The target was 6-carboxy-5,6,7,8-tetrahydropterin synthase from Escherichia coli O157:H7.

Target sequence: MMSTTLFKDFTFEAAHRLPHVPEGHKCGRLHGHSFMVRLEITGEVDPHTGWIIDFAELKAAFKPTYERLDHHYLNDIPGLENPTSEVLAKWIWDQVKPVVPLLSAVMVKETCTAGCIYRGE

Starting minibinder sequence: SNYEKRKALKAFKKVVDLLESGDLSKKVKKKIDKNMETFAIYGNKDYEINLNGQKKLEKLYAKYKGGLSKKDKKFFKRLADDGDTIADLAKQRQ

This is the structural model for those sequences.
Amino acid sequence: MMSTTLFKDFTFEAAHRLPHVPEGHKCGRLHGHSFMVRLEITGEVDPHTGWIIDFAELKAAFKPTYERLDHHYLNDIPGLENPTSEVLAKWIWDQVKPVVPLLSAVMVKETCTAGCIYRGE
Amino acid sequence: SNYEKRKALKAFKKVVDLLESGDLSKKVKKKIDKNMETFAIYGNKDYEINLNGQKKLEKLYAKYKGGLSKKDKKFFKRLADDGDTIADLAKQRQ
């Protein structure tokens, strides 16, 4: 039973296009976003420190993945040739989960009002 | 004045210069595409830069399309369409 979930938000700038949408669809054209990524971590709060994980450690663990995404054209990244929010969320999970075992969700937002949450599987 | 603004404008100037050179070989098209990517990445927060880019690409397409092969016209039209989409999304974020 997980008792507490914490999160950390990151923003990166990137461009992409979705190559498999119908011809003429705007998403198939080149465009850029300020992407938001939320990493959720779920676990027991350490009774001595009072936290689940040090946010500085979480930031450090995400940094290599962040640097591959930030200010890049996503379609050139292996595994992101079709970089929908769903694909990107899973891809980030696959990069981060091995180094952050308590990772419980990855959320990707391309806009303020819509996004994708991937919880593993 | 901002680094991102300067990077976006430099990339777009390169796109314009290459289009105006009259050389649309495969190598040059790749260079144009890479500079459009840089423009989209670094300019995505600046509606004025994106709108000006859209307008310039439309003007260049109209100016040159009559002298282009079918294949090159399609390439150039795609650049104009990319410019339109970049500007449209920047407008929505204002």

All structures and binding outcomes here were predicted by computation, and none was measured.

The first trial made the swap I41Q, and this binder was predicted to stick to the target far worse than the starting design, which served as the baseline. In helix 2 of the binder, I41 had packed against target A14, A15, H71 and H72. With glutamine there, the binder could not be placed reliably. This patch probably needs a nonpolar side chain, since burying an amide is costly without hydrogen-bond partners. I41 was kept.

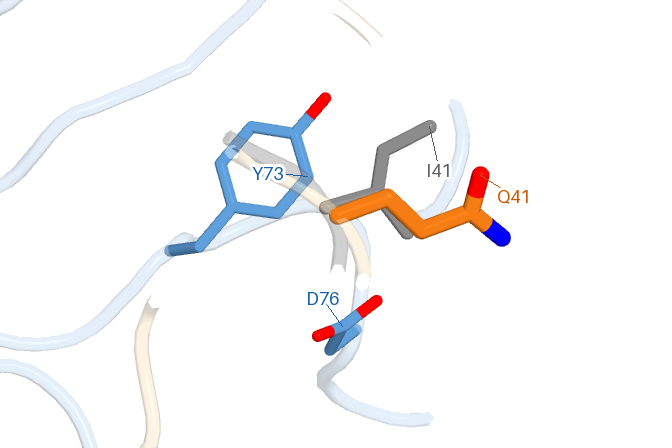
I41Q near target Y73 and D76, with the old binder laid onto the new pose, the old side chain in gray, the new one in orange and target residues in blue. The close-ups each come from a single predicted structure, whose polar contacts are dashed; only those that persist from model to model count as bonds in the text.

Our calculations indicated that D81Y, in helix 4, disfavored complex formation relative to the baseline. Both aspartate and tyrosine rested against target R29. Among the changes elsewhere, binder D82 lost its salt bridge to target R17, and binder K45 stopped packing against target E13. The bulky ring may have shifted the binder enough to disturb these contacts, and the swap was dropped.

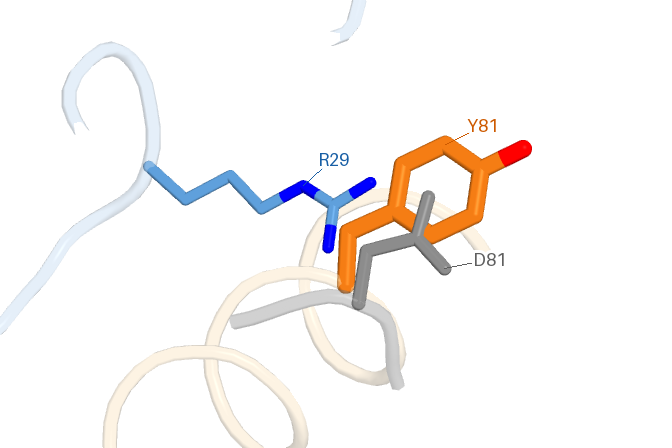
D81Y beside target R29.

The next trial evaluated I86K, which was predicted to bind more weakly than the baseline. I86, in helix 4, had lain against target L30, while the lysine variant gave no trustworthy pose. A charged side chain is presumably a poor partner for that leucine, so isoleucine stayed.

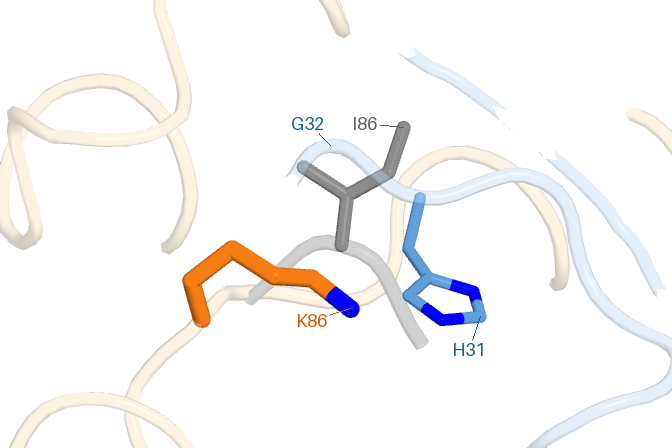
I86K near target H31 and G32, with the old binder overlaid on the new pose.

The binder bearing T85D was modelled as holding the target less well than the baseline. From helix 4, T85 had packed against target K26, R29 and H31 and hydrogen-bonded to R29. Aspartate formed salt bridges with K26 and R29 but packed only against R29. Binder I86 also lost its contact with target L30, and binder D88 its salt bridge to K26. The new charge pairs apparently did not make up for these losses, and T85 was retained.

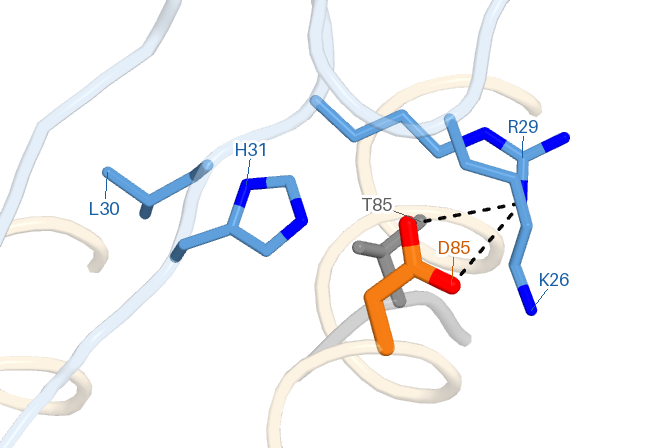
T85D among target K26, R29, L30 and H31.

Calculations on Y42Q indicated that it strongly disfavored complex formation compared with the baseline. The helix 2 tyrosine had leaned on target H71, and its replacement left the binding mode uncertain. An aromatic ring offers a histidine a broad, flat surface that glutamine probably could not supply. The baseline kept Y42.

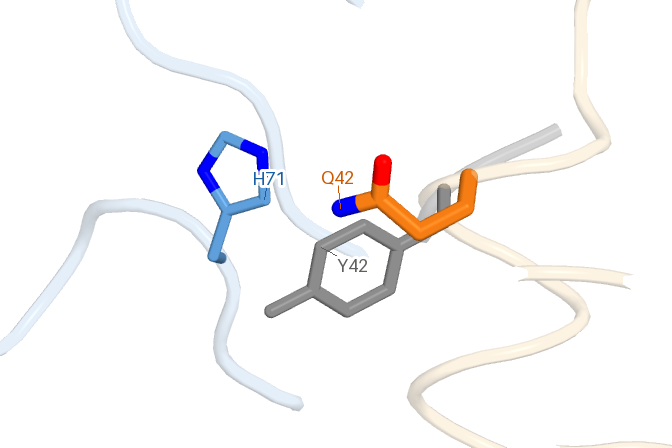
Y42Q next to target H71.

M36E, also in helix 2, was evaluated next, and its predicted binding was far weaker than the baseline's. M36 had only grazed target L30, and no dependable pose emerged for the glutamate variant. So slight a contact does not explain so large a loss. Methionine may support the binder's own fold, or a charge may be unwelcome near L30. The swap was discarded.

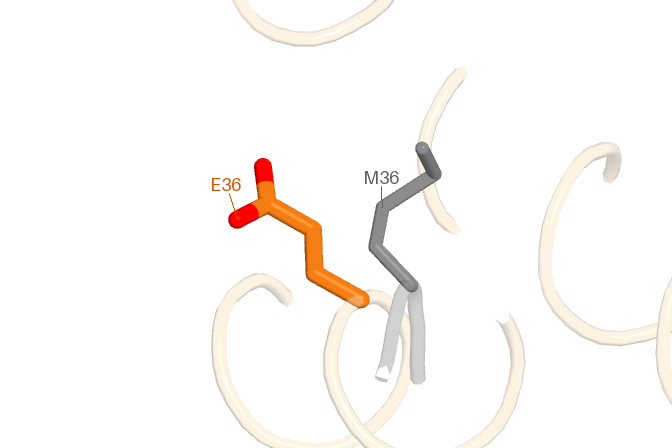
M36E with the old binder laid onto the new pose and no target residue close enough to draw.

With L89D, the binder was predicted to stick to the target better than the baseline. L89, in helix 4, had packed against target H31. Aspartate preserved that contact and added a hydrogen bond to the same histidine. A carboxylate can accept a hydrogen bond from an imidazole NH, which leucine cannot, and this likely contributed to the gain. L89D was carried forward into the new baseline.

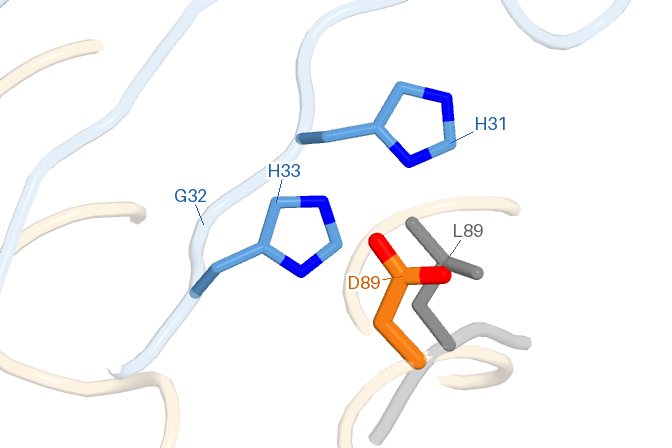
L89D with target H31, G32 and H33.

Our calculations found K45R roughly neutral toward complex formation relative to this baseline. K45, in the binder loop after helix 2, had packed against target E13 and formed a salt bridge with it. Arginine did both as well, suggesting that either long, positive side chain can serve. Lysine stayed in place.

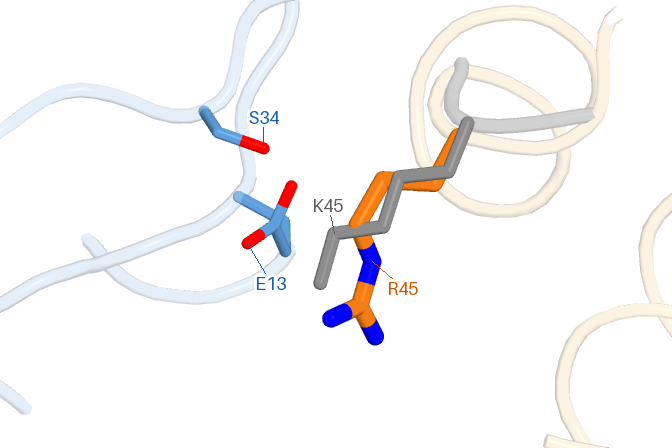
K45R near target E13 and S34.

Another trial at that position evaluated K45L, and computed binding was weaker than for the baseline. Leucine still touched target E13 but could not form the salt bridge. Nearby, binder I41 lost its packing against target A14, and binder N44 traded packing against target G32 for a hydrogen bond to the backbone of target H33. Taken with the arginine result, this suggested that positive charge matters here. K45 was again retained.

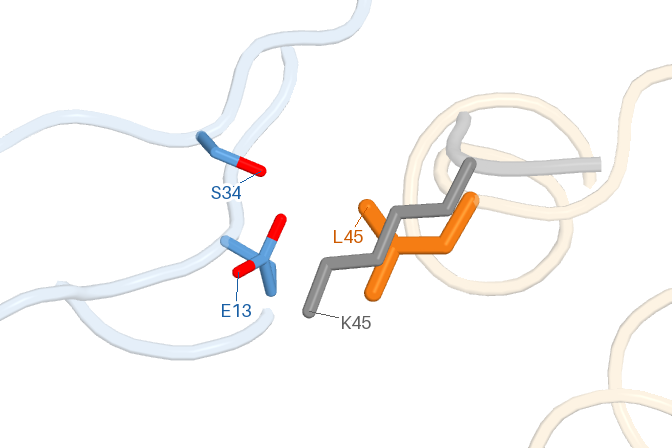
K45L near target E13 and S34.

The binder carrying E37M was expected to stick to the target far worse than the baseline. E37, in helix 2, had packed against target Y73 while sitting close to the like charge of target D76. Methionine kept the packing and removed the apparent repulsion, but the salt bridge between binder K34 and D76 disappeared. New contacts from binder I41 to target E13 and from binder D81 to target R29 evidently did not compensate. E37 may help position K34, although the contacts do not fully explain the size of the drop. The swap was dropped.

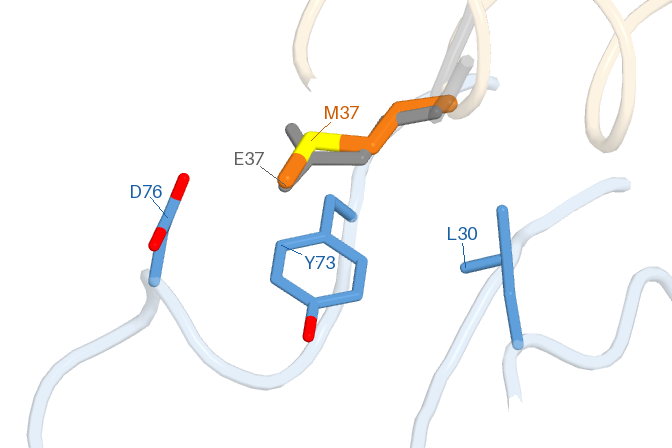
E37M with target L30, Y73 and D76.

Calculations indicated that N44P left complex formation about as favorable as in the baseline. N44, at the end of helix 2, had hydrogen-bonded to target E13 and packed against target G32 and H33, whereas proline made no lasting contact. Meanwhile, binder D84 gained a salt bridge to target R29, and binder D89 a hydrogen bond to the G32 backbone. These gains may have offset the loss, or asparagine may have contributed little. The baseline was unchanged.

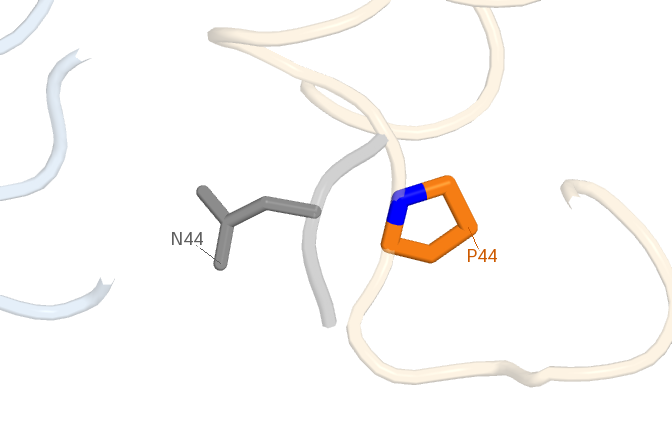
N44P with the old binder overlaid on the new pose and no target residue within drawing range.

E4A, in helix 1, was then evaluated and predicted to bind about as strongly as the baseline. The glutamate had hydrogen-bonded to target H71, and alanine had no consistent contact with the target. That hydrogen bond therefore seemed dispensable, though a salt bridge gained between binder D84 and target R29 could have masked a small cost. E4 was left as it was.

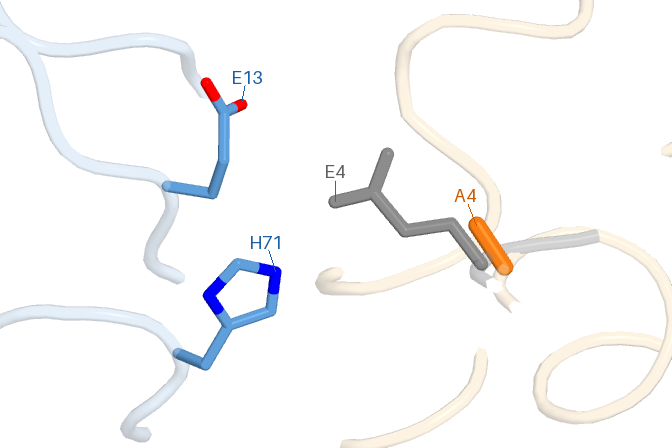
E4A near target E13 and H71.

The binder bearing I86L was modelled as sticking to the target better than the baseline. Isoleucine had packed only against target L30, whereas leucine reached both L30 and target H31. Leucine branches farther from the backbone and generally suits helices, so fit and helix stability may both have helped. Together with I86K, this pointed to a nonpolar site that is sensitive to shape. I86L joined L89D in the baseline.

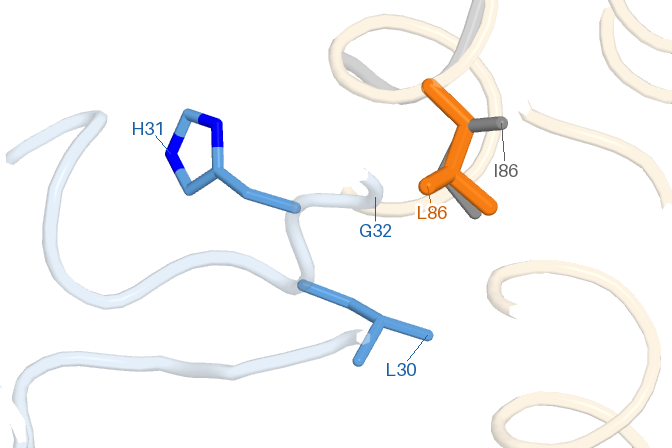
I86L beside target L30, H31 and G32.

Our calculations indicated that T85I made complex formation less favorable than in the updated baseline. Threonine and isoleucine both packed against target R29 and H31, so the differences lay elsewhere. Binder R78 came up against R29, gaining a backbone hydrogen bond but bringing like charges together. Binder D81 lost its contact with R29, and binder D82 its salt bridge to target R17. The larger side chain may have unsettled this charged network, and the swap was not kept.

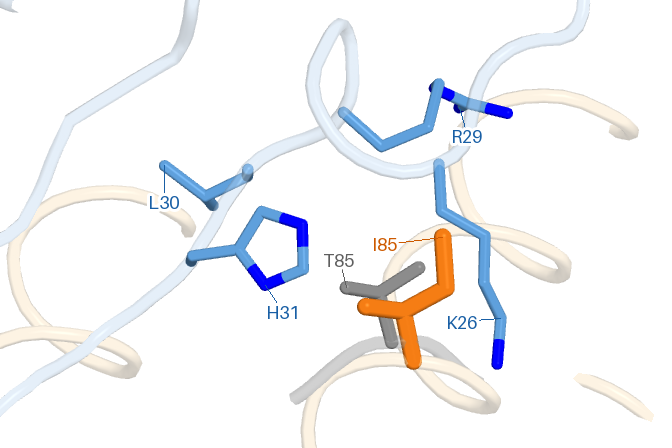
T85I among target K26, R29, L30 and H31.

The following trial evaluated N44V, which was predicted to bind slightly more strongly than the baseline. In that baseline, asparagine had hydrogen-bonded to target E13 and S34 and packed against target G32 and H33. Valine gave up the hydrogen bonds and packed against E13, G32, H33 and S34. As with proline, losing the polar contacts seemed to cost little, and the wider packing may account for the small gain. N44V was added to the baseline.

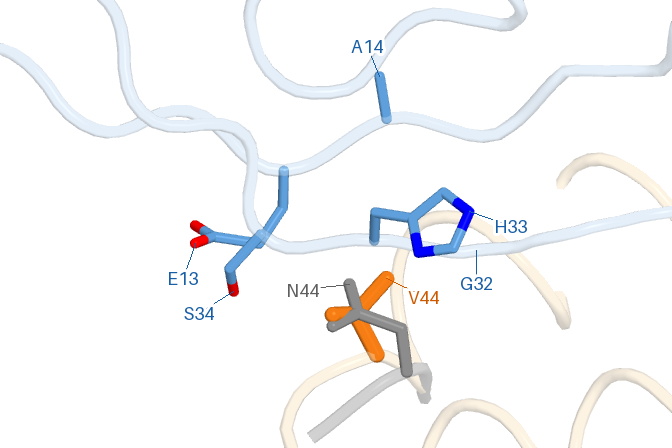
N44V with target E13, A14, G32, H33 and S34.

With T85E, the binder was expected to hold the target about as well as the baseline. Here T85 had packed against target R29 and hydrogen-bonded to the backbone of target L30. Glutamate lost that bond but formed a salt bridge with R29 and lay against target K26, R29 and H31. Elsewhere, binder K74 lost its salt bridge to target E23. Being longer than aspartate, glutamate may have been able to pair its charge without sacrificing packing. With no net gain, threonine stayed.

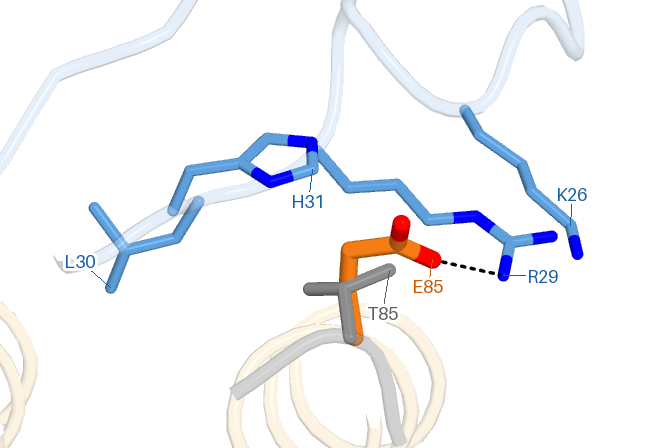
T85E among target K26, R29, L30 and H31.

Calculations indicated that D88E, in helix 4, was about neutral toward complex formation compared with the baseline. Aspartate had only brushed target K26, and the longer glutamate formed a salt bridge with it. Such a pair may be worth little if it is exposed to water, and binder V44 also lost its contact with target S34. The baseline kept D88.

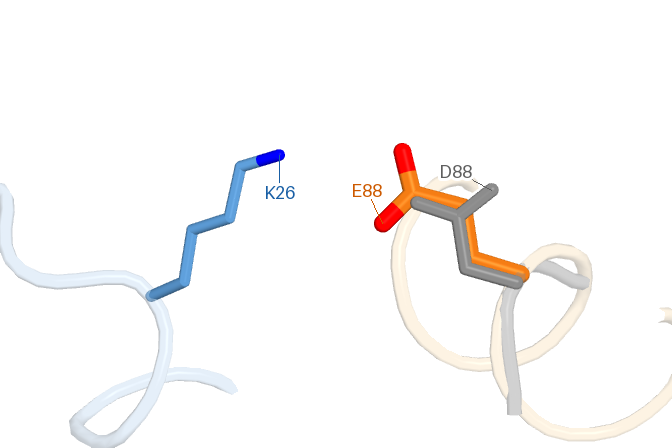
D88E beside target K26.

D89Q was evaluated, and its predicted binding was slightly weaker than the baseline's. Like aspartate, glutamine packed against target H31 and hydrogen-bonded to the backbone of target G32, but it lacked the hydrogen bond to H31. Leucine had lacked it too, which supported a role for that bond, although contacts also shifted at other binder positions, including V44 and T85. D89 was retained.

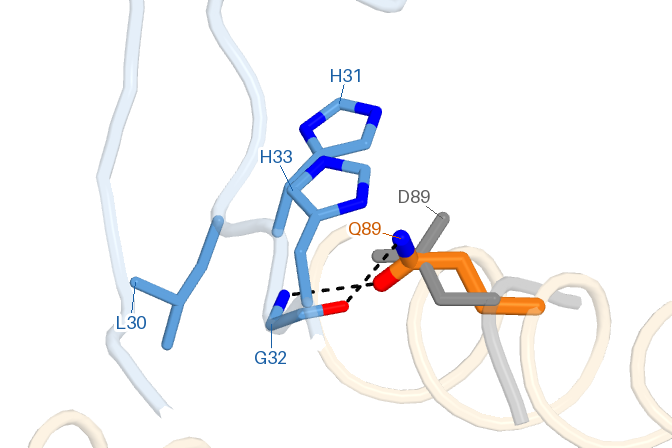
D89Q with target L30, H31, G32 and H33.

The best design overall combined N44V, I86L and L89D. It was predicted to bind far better than the starting design, and its interface was modelled with confidence.

Final sequence: SNYEKRKALKAFKKVVDLLESGDLSKKVKKKIDKNMETFAIYGVKDYEINLNGQKKLEKLYAKYKGGLSKKDKKFFKRLADDGDTLADDAKQRQ

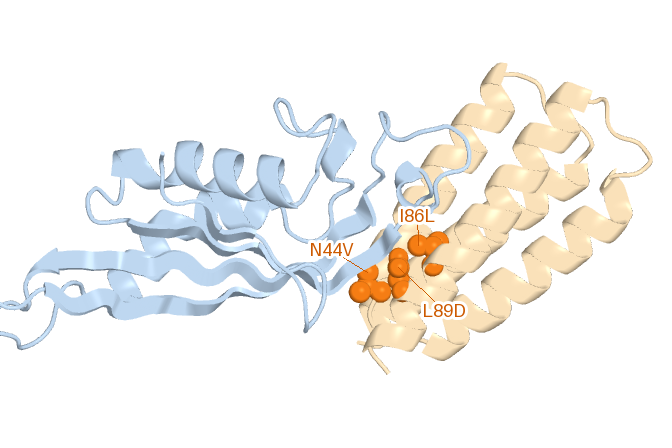
The whole final complex, with the target in pale blue, the binder in pale orange and the side chains that differ from the start as orange spheres.

The predictions favored a binder that met this target mainly through helices 2 and 4. On helix 2, they favored nonpolar I41 and aromatic Y42 against the target surface around H71, and mildly preferred valine at binder position 44 against target E13 and G32 to S34. Binder position 45 did best with lysine or arginine facing E13. Binder M36 and E37 were both worth preserving, even though one hardly reached the target and the other sat near a like charge.

On helix 4, the predictions favored leucine at position 86 against target L30 and H31, and aspartate at position 89 to hydrogen-bond with H31. Binder position 85 accepted threonine or glutamate, while aspartate and isoleucine fared worse. They disfavored glutamine at binder positions 41 and 42, lysine at 86, tyrosine at 81 and an uncharged leucine at 45. Swaps that cost the salt bridge from binder D82 to target R17, or from binder K34 to target D76, also came with weaker predicted binding, while adding salt bridges to target K26 or R29 brought no predicted gain.